# Mutating a minibinder against a rubrerythrin-domain protein

A methionine, its flexible, sulfur-bearing side chain set among charged and polar neighbors, marked a helical patch on a rubrerythrin diiron-binding domain-containing protein from Spirochaetota. This patch was the target site for a 63-residue minibinder.

Target sequence: MDIFEIAIQMEKEGAVFYYDLADKAPTKGFKTIFKMLAEDEEKHQEVFTKLKNKSESVMVPTKVADKAMSIIRGFKKEDFEKEKAQMQVYERALNVEKMSIEFYEAQMGNLETEEMRKNVEEILNEEKRHYSMLEELIKMLSRPESWVENAEFGVREDY

Starting binder: MSKEDLIELIIALYSELMRKYPSEEVAELFYEFRKSERNGDINDDEILIRYLERMIELYEKKQ

A model of the two together, with the target as the first chain:
Amino acid sequence: MDIFEIAIQMEKEGAVFYYDLADKAPTKGFKTIFKMLAEDEEKHQEVFTKLKNKSESVMVPTKVADKAMSIIRGFKKEDFEKEKAQMQVYERALNVEKMSIEFYEAQMGNLETEEMRKNVEEILNEEKRHYSMLEELIKMLSRPESWVENAEFGVREDY
Amino acid sequence: MSKEDLIELIIALYSELMRKYPSEEVAELFYEFRKSERNGDINDDEILIRYLERMIELYEKKQ
Repeated sequence: MDIFEIAIQMEKEGAVFYYDLADKAPTKGFKTIFKMLAEDEEKHQEVFTKLKNKSESVMVPTKVADKAMSIIRGFKKEDFEKEKAQMQVYERALNVEKMSIEFYEAQMGNLETEEMRKNVEEILNEEKRHYSMLEELIKMLSRPESWVENAEFGVREDY
Repeated sequence: MSKEDLIELIIALYSELMRKYPSEEVAELFYEFRKSERNGDINDDEILIRYLERMIELYEKKQ
């Protein structure tokens, strides 16, 4: 498979994975977050498909990471407790996002056109935002004291 | 060394291999590793060691 074929498959499979996480997530908040991530992966797949076919494409970033953090600020202790059981699956999601980042960074020098580079760079930046958001989610789930700290974060962010 | 530490190490090593010796074979092996992690098929260190061995074999072929 060439690099665009691999990218299309990675994004397609990523969307399926995030929809499955959304179906299985015990809280409405995480269901919403994973559905939004899945939709972003579908958008990335479409962009790579157009780039492979030499069709015009414009990658427009979303605010999924910001929306996800806004949802989490509303979480109570019991919401985090419910989601903690899924920790290993969420850690796999974090690794998968890191692998996407590393793949796209390694391929950046092989892109033939400025249009390709601009679109892939924007996808790469969006994957980095997804990674950072997932990393924060996992950090909050991994420490019981984080649920008190999350309440403190919410208060600080209200200023 | 934890499983998570091994996964991070393998990701970093494959990334360096893709940059230093770009090839479809290296990219496909990284894709298969990512697919295995996504599916939860990496259950023990033996599987991780097999991916590390495959990376070393590819590196040796490129020399």

That methionine, target M99, met I11 on the binder's first helix and F30, F33, R34 and E37 on its second. Each mutant was built from the best design so far, called the template, and compared with it. Every structure and outcome here reflects a computer model's prediction, not a laboratory measurement.

## A27->L

Binder A27, on helix 2, only grazed target I6 and F103. The A27->L variant's predicted affinity for the target decreased sharply. The mutant could not be placed on the target with confidence, leaving no contacts to explain the loss.

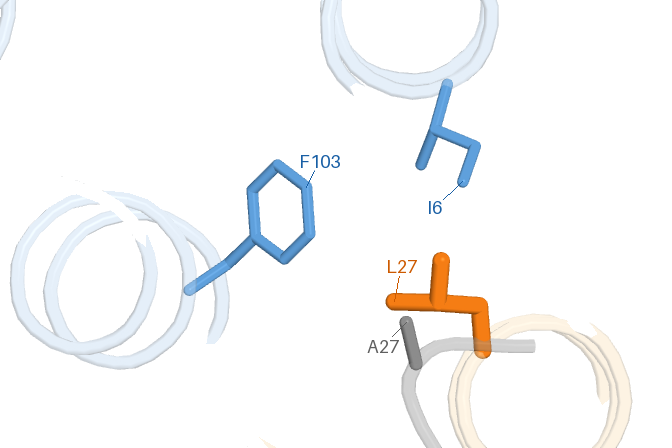
Binder A27->L near target I6 and F103, with the old side chain gray, the new one orange and target residues blue. Dashes in these pictures mark polar contacts in a single prediction; the text follows the consensus of the predictions, so the two can differ.

## R19->F

On helix 1, binder R19 formed salt bridges with target E102 and E105 and rested against A106. In mutant R19->F, predicted binding was greatly diminished. No reliable bound arrangement emerged. A rigid, uncharged ring was probably a poor match for this acidic patch.

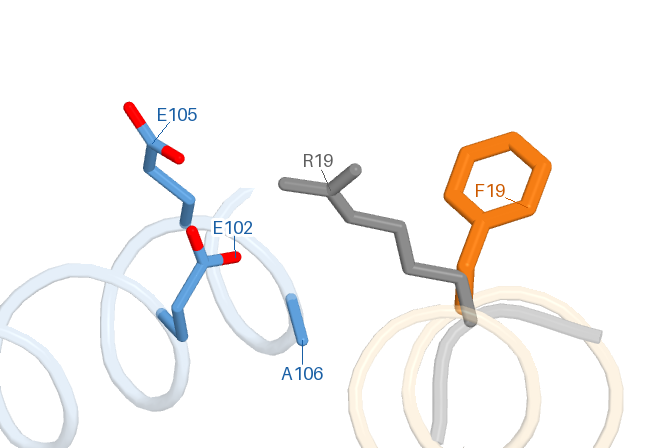
Binder R19->F, overlaid on the template's pose, beside target E102, E105 and A106.

## E37->Y

Binder E37, on helix 2, lay against target R92, N95 and M99, with a hydrogen bond to N95 and a backbone hydrogen bond to R92. Bearing E37->Y, the binder was predicted to bind more strongly, and this mutant became the template.

Tyrosine gave up the bond to target R92, kept the other contacts and reached V96, which binder R34 ceased to touch. Binder A27 also settled against target F103, and binder K35 against target E13. The ring likely covered the nonpolar surface better while still allowing a hydrogen bond.

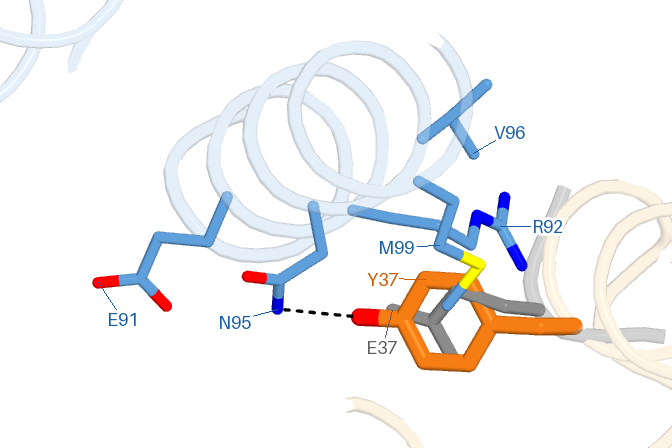
Binder E37->Y among target R92, N95, V96 and M99.

## R38->E

Next along helix 2, binder R38 made a salt bridge with target E13 and leaned on F17 and V96. Compared with the template, R38->E produced far looser predicted binding. Glutamate still touched target V96 but lost F17, while binder R34 gained a hydrogen bond to the backbone of target M10. Placing a negative charge beside target E13 probably turned attraction into repulsion.

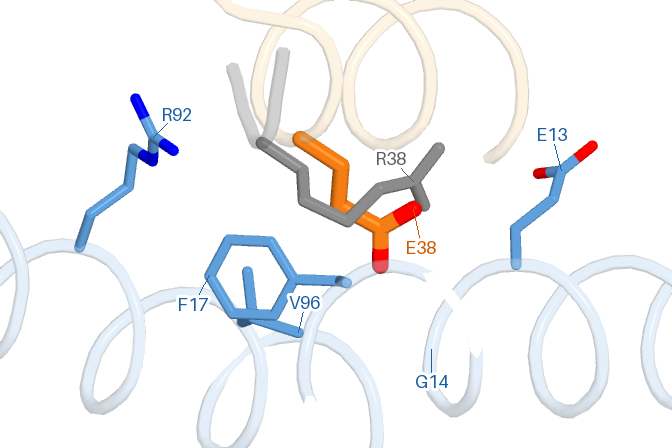
Binder R38->E near target E13, F17 and V96.

## P22->Y, E24->L and R34->K

Binder P22, in a loop, brushed target N110. On helix 2, binder E24 touched target D2, and binder R34 lay across target M10 and M99 while hydrogen-bonding to S100. Set against the template, the triple mutant was far inferior in predicted binding. Its placement was uncertain, and no single mutation could be blamed.

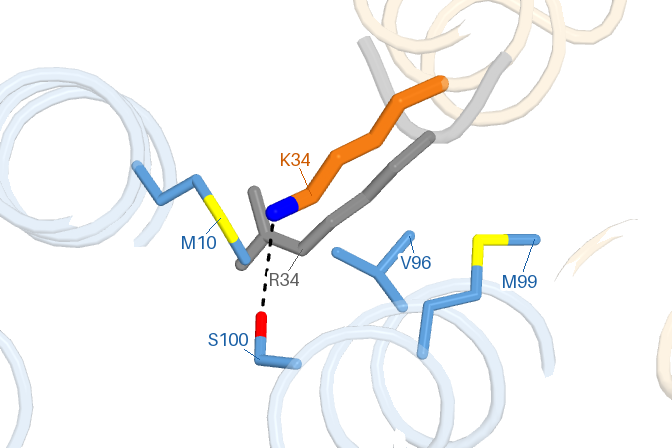
Binder R34->K with target M10, V96, M99 and S100.

## Y37->Q

Binder Y37 covered target R92, N95, V96 and M99 and hydrogen-bonded to N95. The Y37->Q variant's computed affinity fell steeply. Glutamine touched target M99 and made a backbone hydrogen bond to R92 but lost N95 and V96, and binder K35 slipped off target E13. Like the original glutamate, it apparently could not supply the broad surface of a ring.

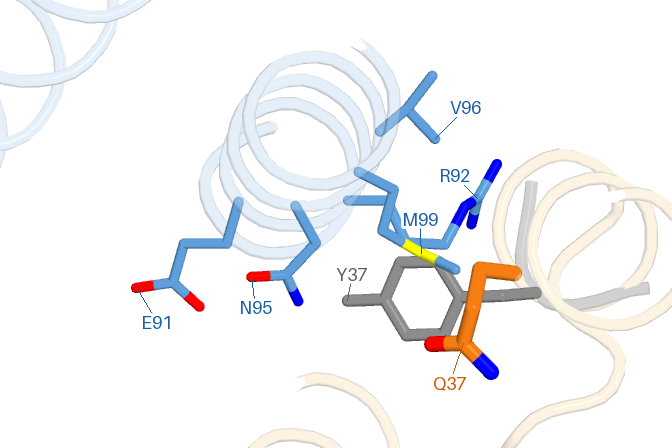
Binder Y37->Q among target R92, N95, V96 and M99.

## F33->A

Binder F33, in the middle of helix 2, pressed against target M99. In mutant F33->A, modelled binding was severely weakened. No dependable complex was predicted. Methionine sits well against aromatic rings, and alanine's methyl group probably left that space unfilled.

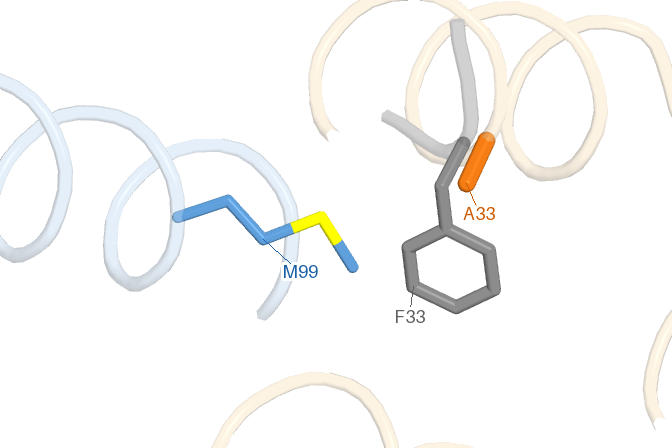
Binder F33->A, overlaid on the template's pose, opposite target M99.

## F33->H

The same binder phenylalanine, the partner of target M99, was next changed to histidine. Bearing F33->H, the binder was expected to bind far less strongly. Again its position was unresolved. Histidine is aromatic but smaller and more polar, so both mutants suggested a need for hydrophobic bulk here.

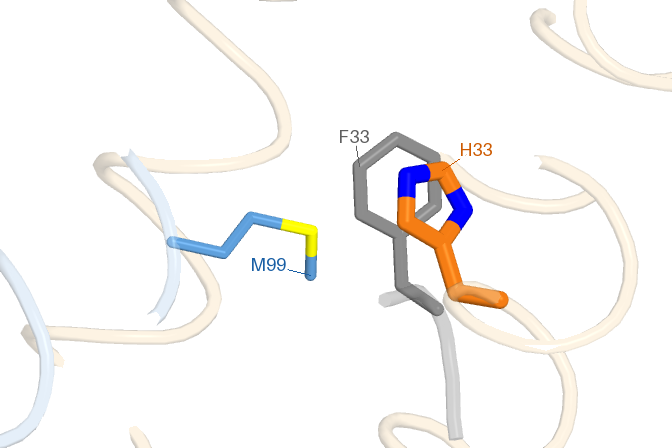
Binder F33->H opposite target M99.

## R38->H

Binder R38 paired its charge with target E13 and also contacted F17 and V96. Relative to the template, R38->H produced much looser modelled binding. Histidine touched the same target residues, but the salt bridge disappeared and the binder shifted on the target. A short, mostly neutral side chain seemingly could not replace arginine's reach and charge.

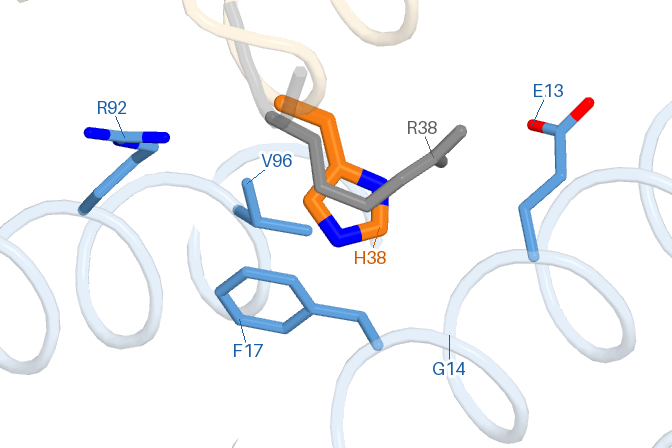
Binder R38->H near target E13, F17 and V96.

## F30->L

Binder F30, on helix 2, sat against target M99 and F103. When the F30->L variant was set against the template, its predicted binding proved far inferior. Leucine found no lasting contact, and binder A27 lost target F103. New contacts from binder I11 to target N95 and from binder Y14 to target M99 did not compensate. Although hydrophobic, leucine probably lacked the ring's reach and flat face.

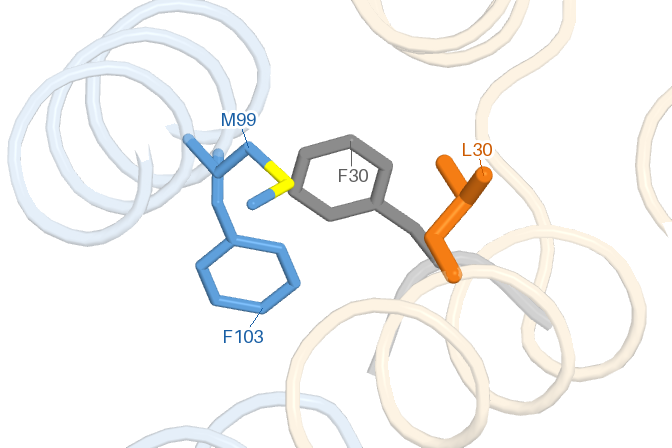
Binder F30->L beside target M99 and F103.

## R38->N

The template still held binder R38, salt-bridged to target E13 and resting on F17 and V96. The R38->N variant's predicted affinity decreased, though less severely than with glutamate or histidine. Asparagine kept target F17 and V96 but not E13, and binder E24 lost target D2. The missing charge pair was again the likely cost.

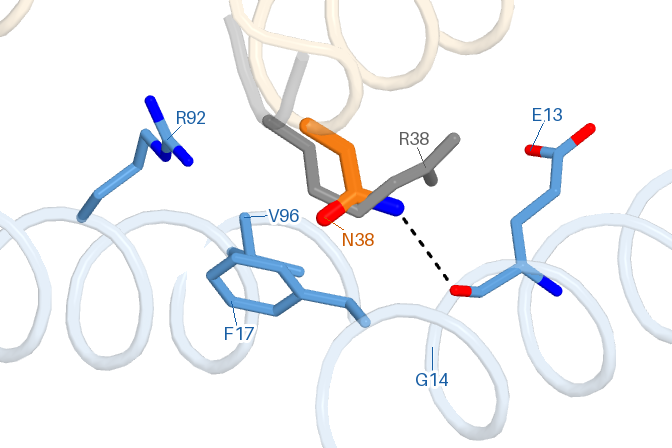
Binder R38->N near target E13, F17 and V96.

## A27->S, Y31->R and F33->L

Binder A27 touched target F103, and binder F33 touched target M99. Between them, binder Y31 spread over target M1, I6, Q9, M10 and E13, hydrogen-bonding to the last. In this triple mutant, predicted binding was greatly diminished. No trustworthy placement was found. The earlier replacements of binder F33 made F33->L a suspect, but its effect was not isolated.

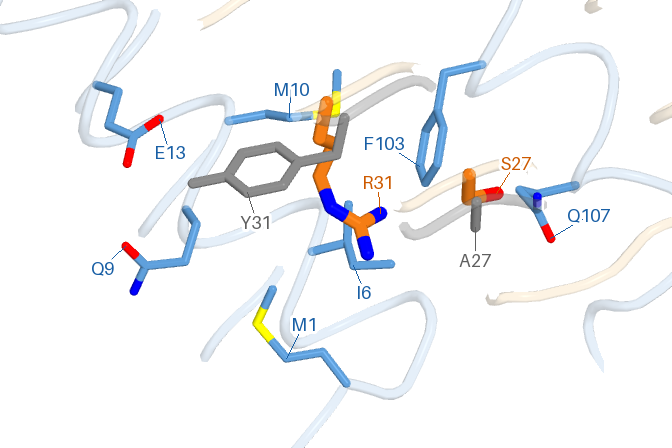
Binder Y31->R and A27->S, overlaid on the template's pose, with target I6, Q9, M10, E13 and F103.

## A27->L in the Y37 template

Binder A27, which had only grazed the target at the start, now rested on target F103. Bearing A27->L, the binder was predicted to bind more strongly, and the mutation was carried forward.

Leucine reached target Q107, while binder E24 left target D2 and hydrogen-bonded to the backbone of M1. The same mutation had fared very badly in the starting design, which differed only at binder position 37. Perhaps tyrosine there seated the helix so that a larger side chain could be accommodated. A mutation's predicted effect thus depended on its background.

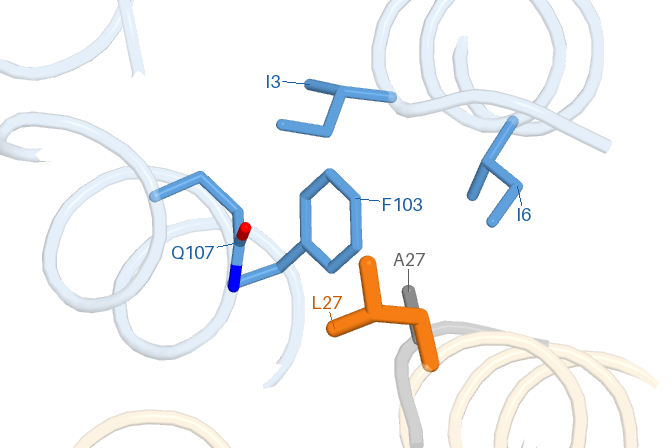
Binder A27->L among target I3, I6, F103 and Q107.

## F30->L, R34->T and K35->M

Binder F30 contacted target M99 and F103, binder R34 engaged target M10, M99 and S100, and binder K35 now formed a salt bridge with target E13. Compared with the template, these mutations together produced far looser computed binding.

Binder L30 made no stable contact, T34 only skimmed target M99, and binder M35 lay on target M10 and E13 without a charge to offer. Target E13 also lost its hydrogen bond from binder Y31 and its salt bridge with binder R38. F30->L had been harmful alone and probably contributed, though the damage could not be apportioned.

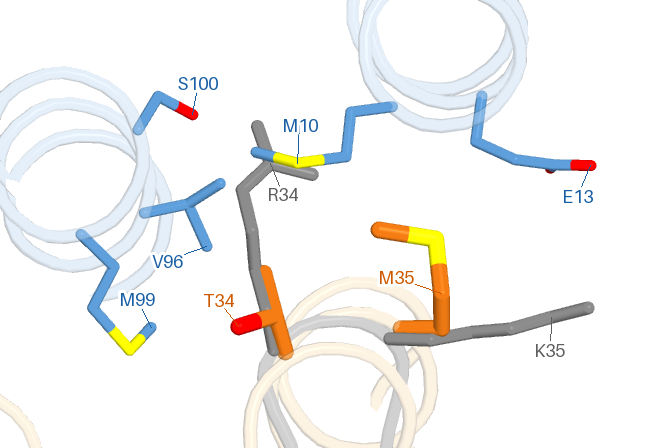
Binder R34->T and K35->M with target M10, E13, M99 and S100.

## P22->K

The binder's loop residue P22 lay just within reach of target Q107 and N110. Set against the template, the P22->K variant was nearly indistinguishable in predicted binding and was not kept. Lysine settled on target N110, but binder I11 lost target K98 and binder E24 lost its bond to target M1. The gain and losses may have cancelled.

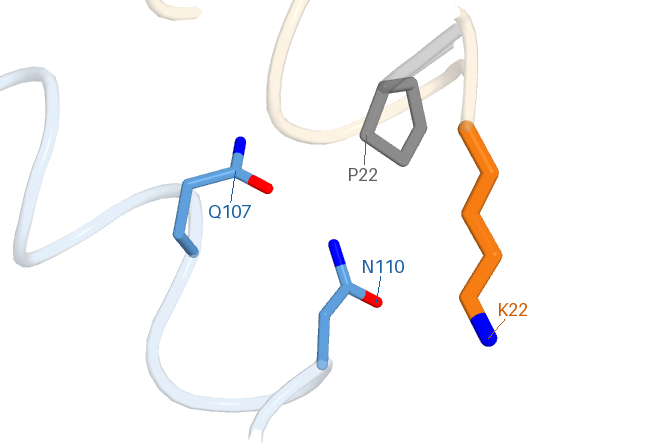
Binder P22->K near target Q107 and N110.

## Y31->R, R34->F and R38->I

Binder Y31 covered target M1, I6, Q9 and M10 and hydrogen-bonded to E13. Binder R34 met target M10, M99 and S100, while binder R38 engaged target E13, F17, R92 and V96. The triple variant's predicted affinity was roughly maintained, and the template stayed unchanged.

Binder R31 hydrogen-bonded to target Q9 and formed a salt bridge with E13, which lost its bridges to binder positions 35 and 38. Binder F34 covered target M10, V96 and M99, and binder I38 touched target E13, F17 and V96. Since every lone replacement of binder R38 had hurt, the relocated charge, the added hydrophobic surface or both probably compensated.

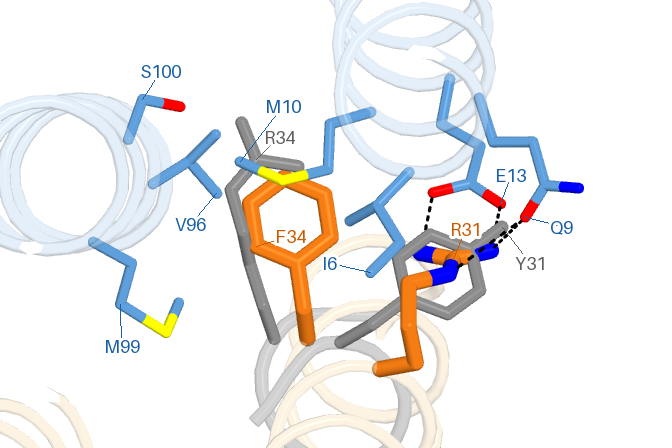
Binder Y31->R and R34->F with target Q9, M10, E13, V96 and M99.

## R19->L, L27->V and K35->L

Binder R19 paired with target E102 and E105, binder L27 touched target Q107, and binder K35 paired with target E13. In this mutant, expected binding was sharply reduced. The complex could not be modelled confidently. Removing positive charge opposite both acidic regions was a plausible cause, although the shorter valine may also have mattered.

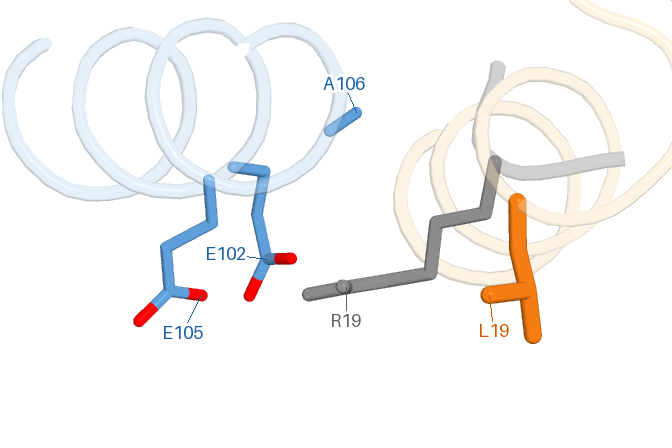
Binder R19->L, overlaid on the template's pose, beside target E102, E105 and A106.

## L13->S, Y14->F and K35->R

Binder L13 and Y14, on helix 1, had no persistent target contact, whereas binder K35 lay against target E13 in a salt bridge. Bearing all three mutations, the binder was predicted to bind more strongly, and it became the template.

Binder S13 and F14 likewise made no lasting contact, and R35 kept the salt bridge. Arginine's forked, planar tip suits a carboxylate, but the contacts did not explain the gain, and the helix 1 mutations could have acted indirectly.

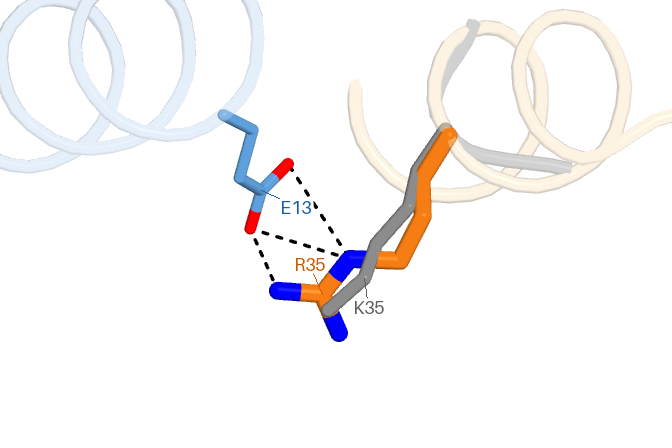
Binder K35->R beside target E13.

## A12->D, R19->K and E24->K

Binder A12, on helix 1, had no regular target partner. Binder R19 bridged target E102 and E105 and touched A106, and binder E24 hydrogen-bonded to the backbone of target M1. Compared with the template, the mutations produced about equivalent predicted binding and were not retained.

Binder K19 kept only target A106, and binder K24 scarcely reached target M1. Binder D12 gained a salt bridge with target K98, though it sat near the like-charged E102. That new pair may have offset the losses, and lysine, unlike phenylalanine or leucine, preserved a positive charge at binder position 19.

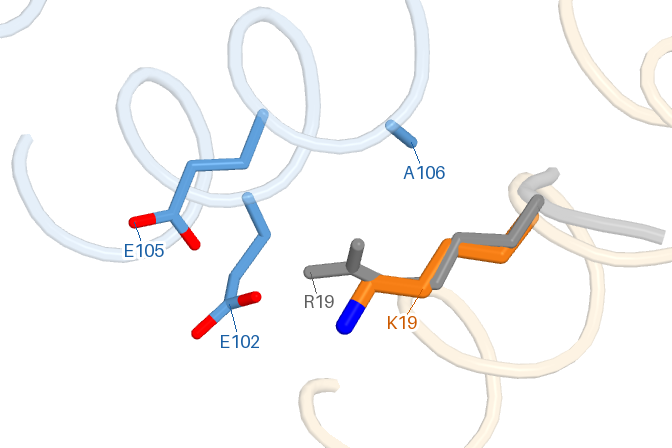
Binder R19->K beside target E102, E105 and A106.

## The design carrying L13->S, Y14->F, A27->L, K35->R and E37->Y

The best design overall combined these five mutations. It was predicted to bind far better than the starting binder, and its interface was modelled with confidence.

Final sequence: MSKEDLIELIIASFSELMRKYPSEEVLELFYEFRRSYRNGDINDDEILIRYLERMIELYEKKQ

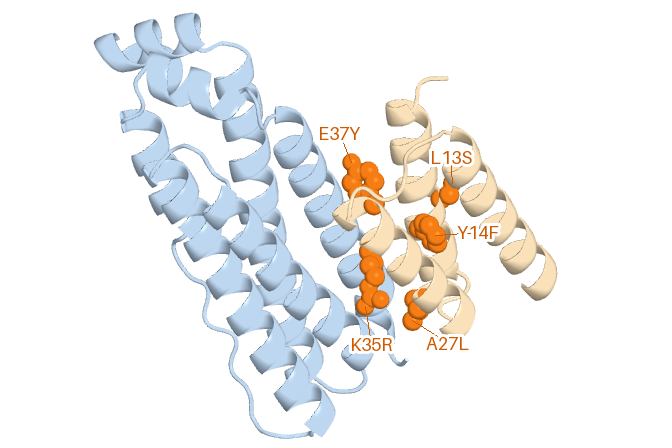
The whole final complex, with the target pale blue, the binder pale orange and side chains that differ from the start as orange spheres.

## What the predictions favored

The predictions favored an aromatic cluster on binder helix 2 around target M99: phenylalanines at binder positions 30 and 33, and a tyrosine at 37 that also covered target V96 and hydrogen-bonded to N95. Leucine at binder position 27 helped only with that tyrosine present.

Around this center, they favored positive charge facing the target's glutamates. Binder R35 and R38 paired with target E13, assisted by a hydrogen bond from binder Y31, while binder R19 faced target E102 and E105. Binder R34 spanned target M10, M99 and S100. Binder I11, S15 and M18 added helix 1 contacts but were never varied.

The changes to avoid, as modelled, were smaller or more polar side chains in the aromatic cluster, a negative charge beside target E13, and hydrophobic residues at binder position 19. Salt bridges were given up without predicted cost only in mutants that also formed a new one.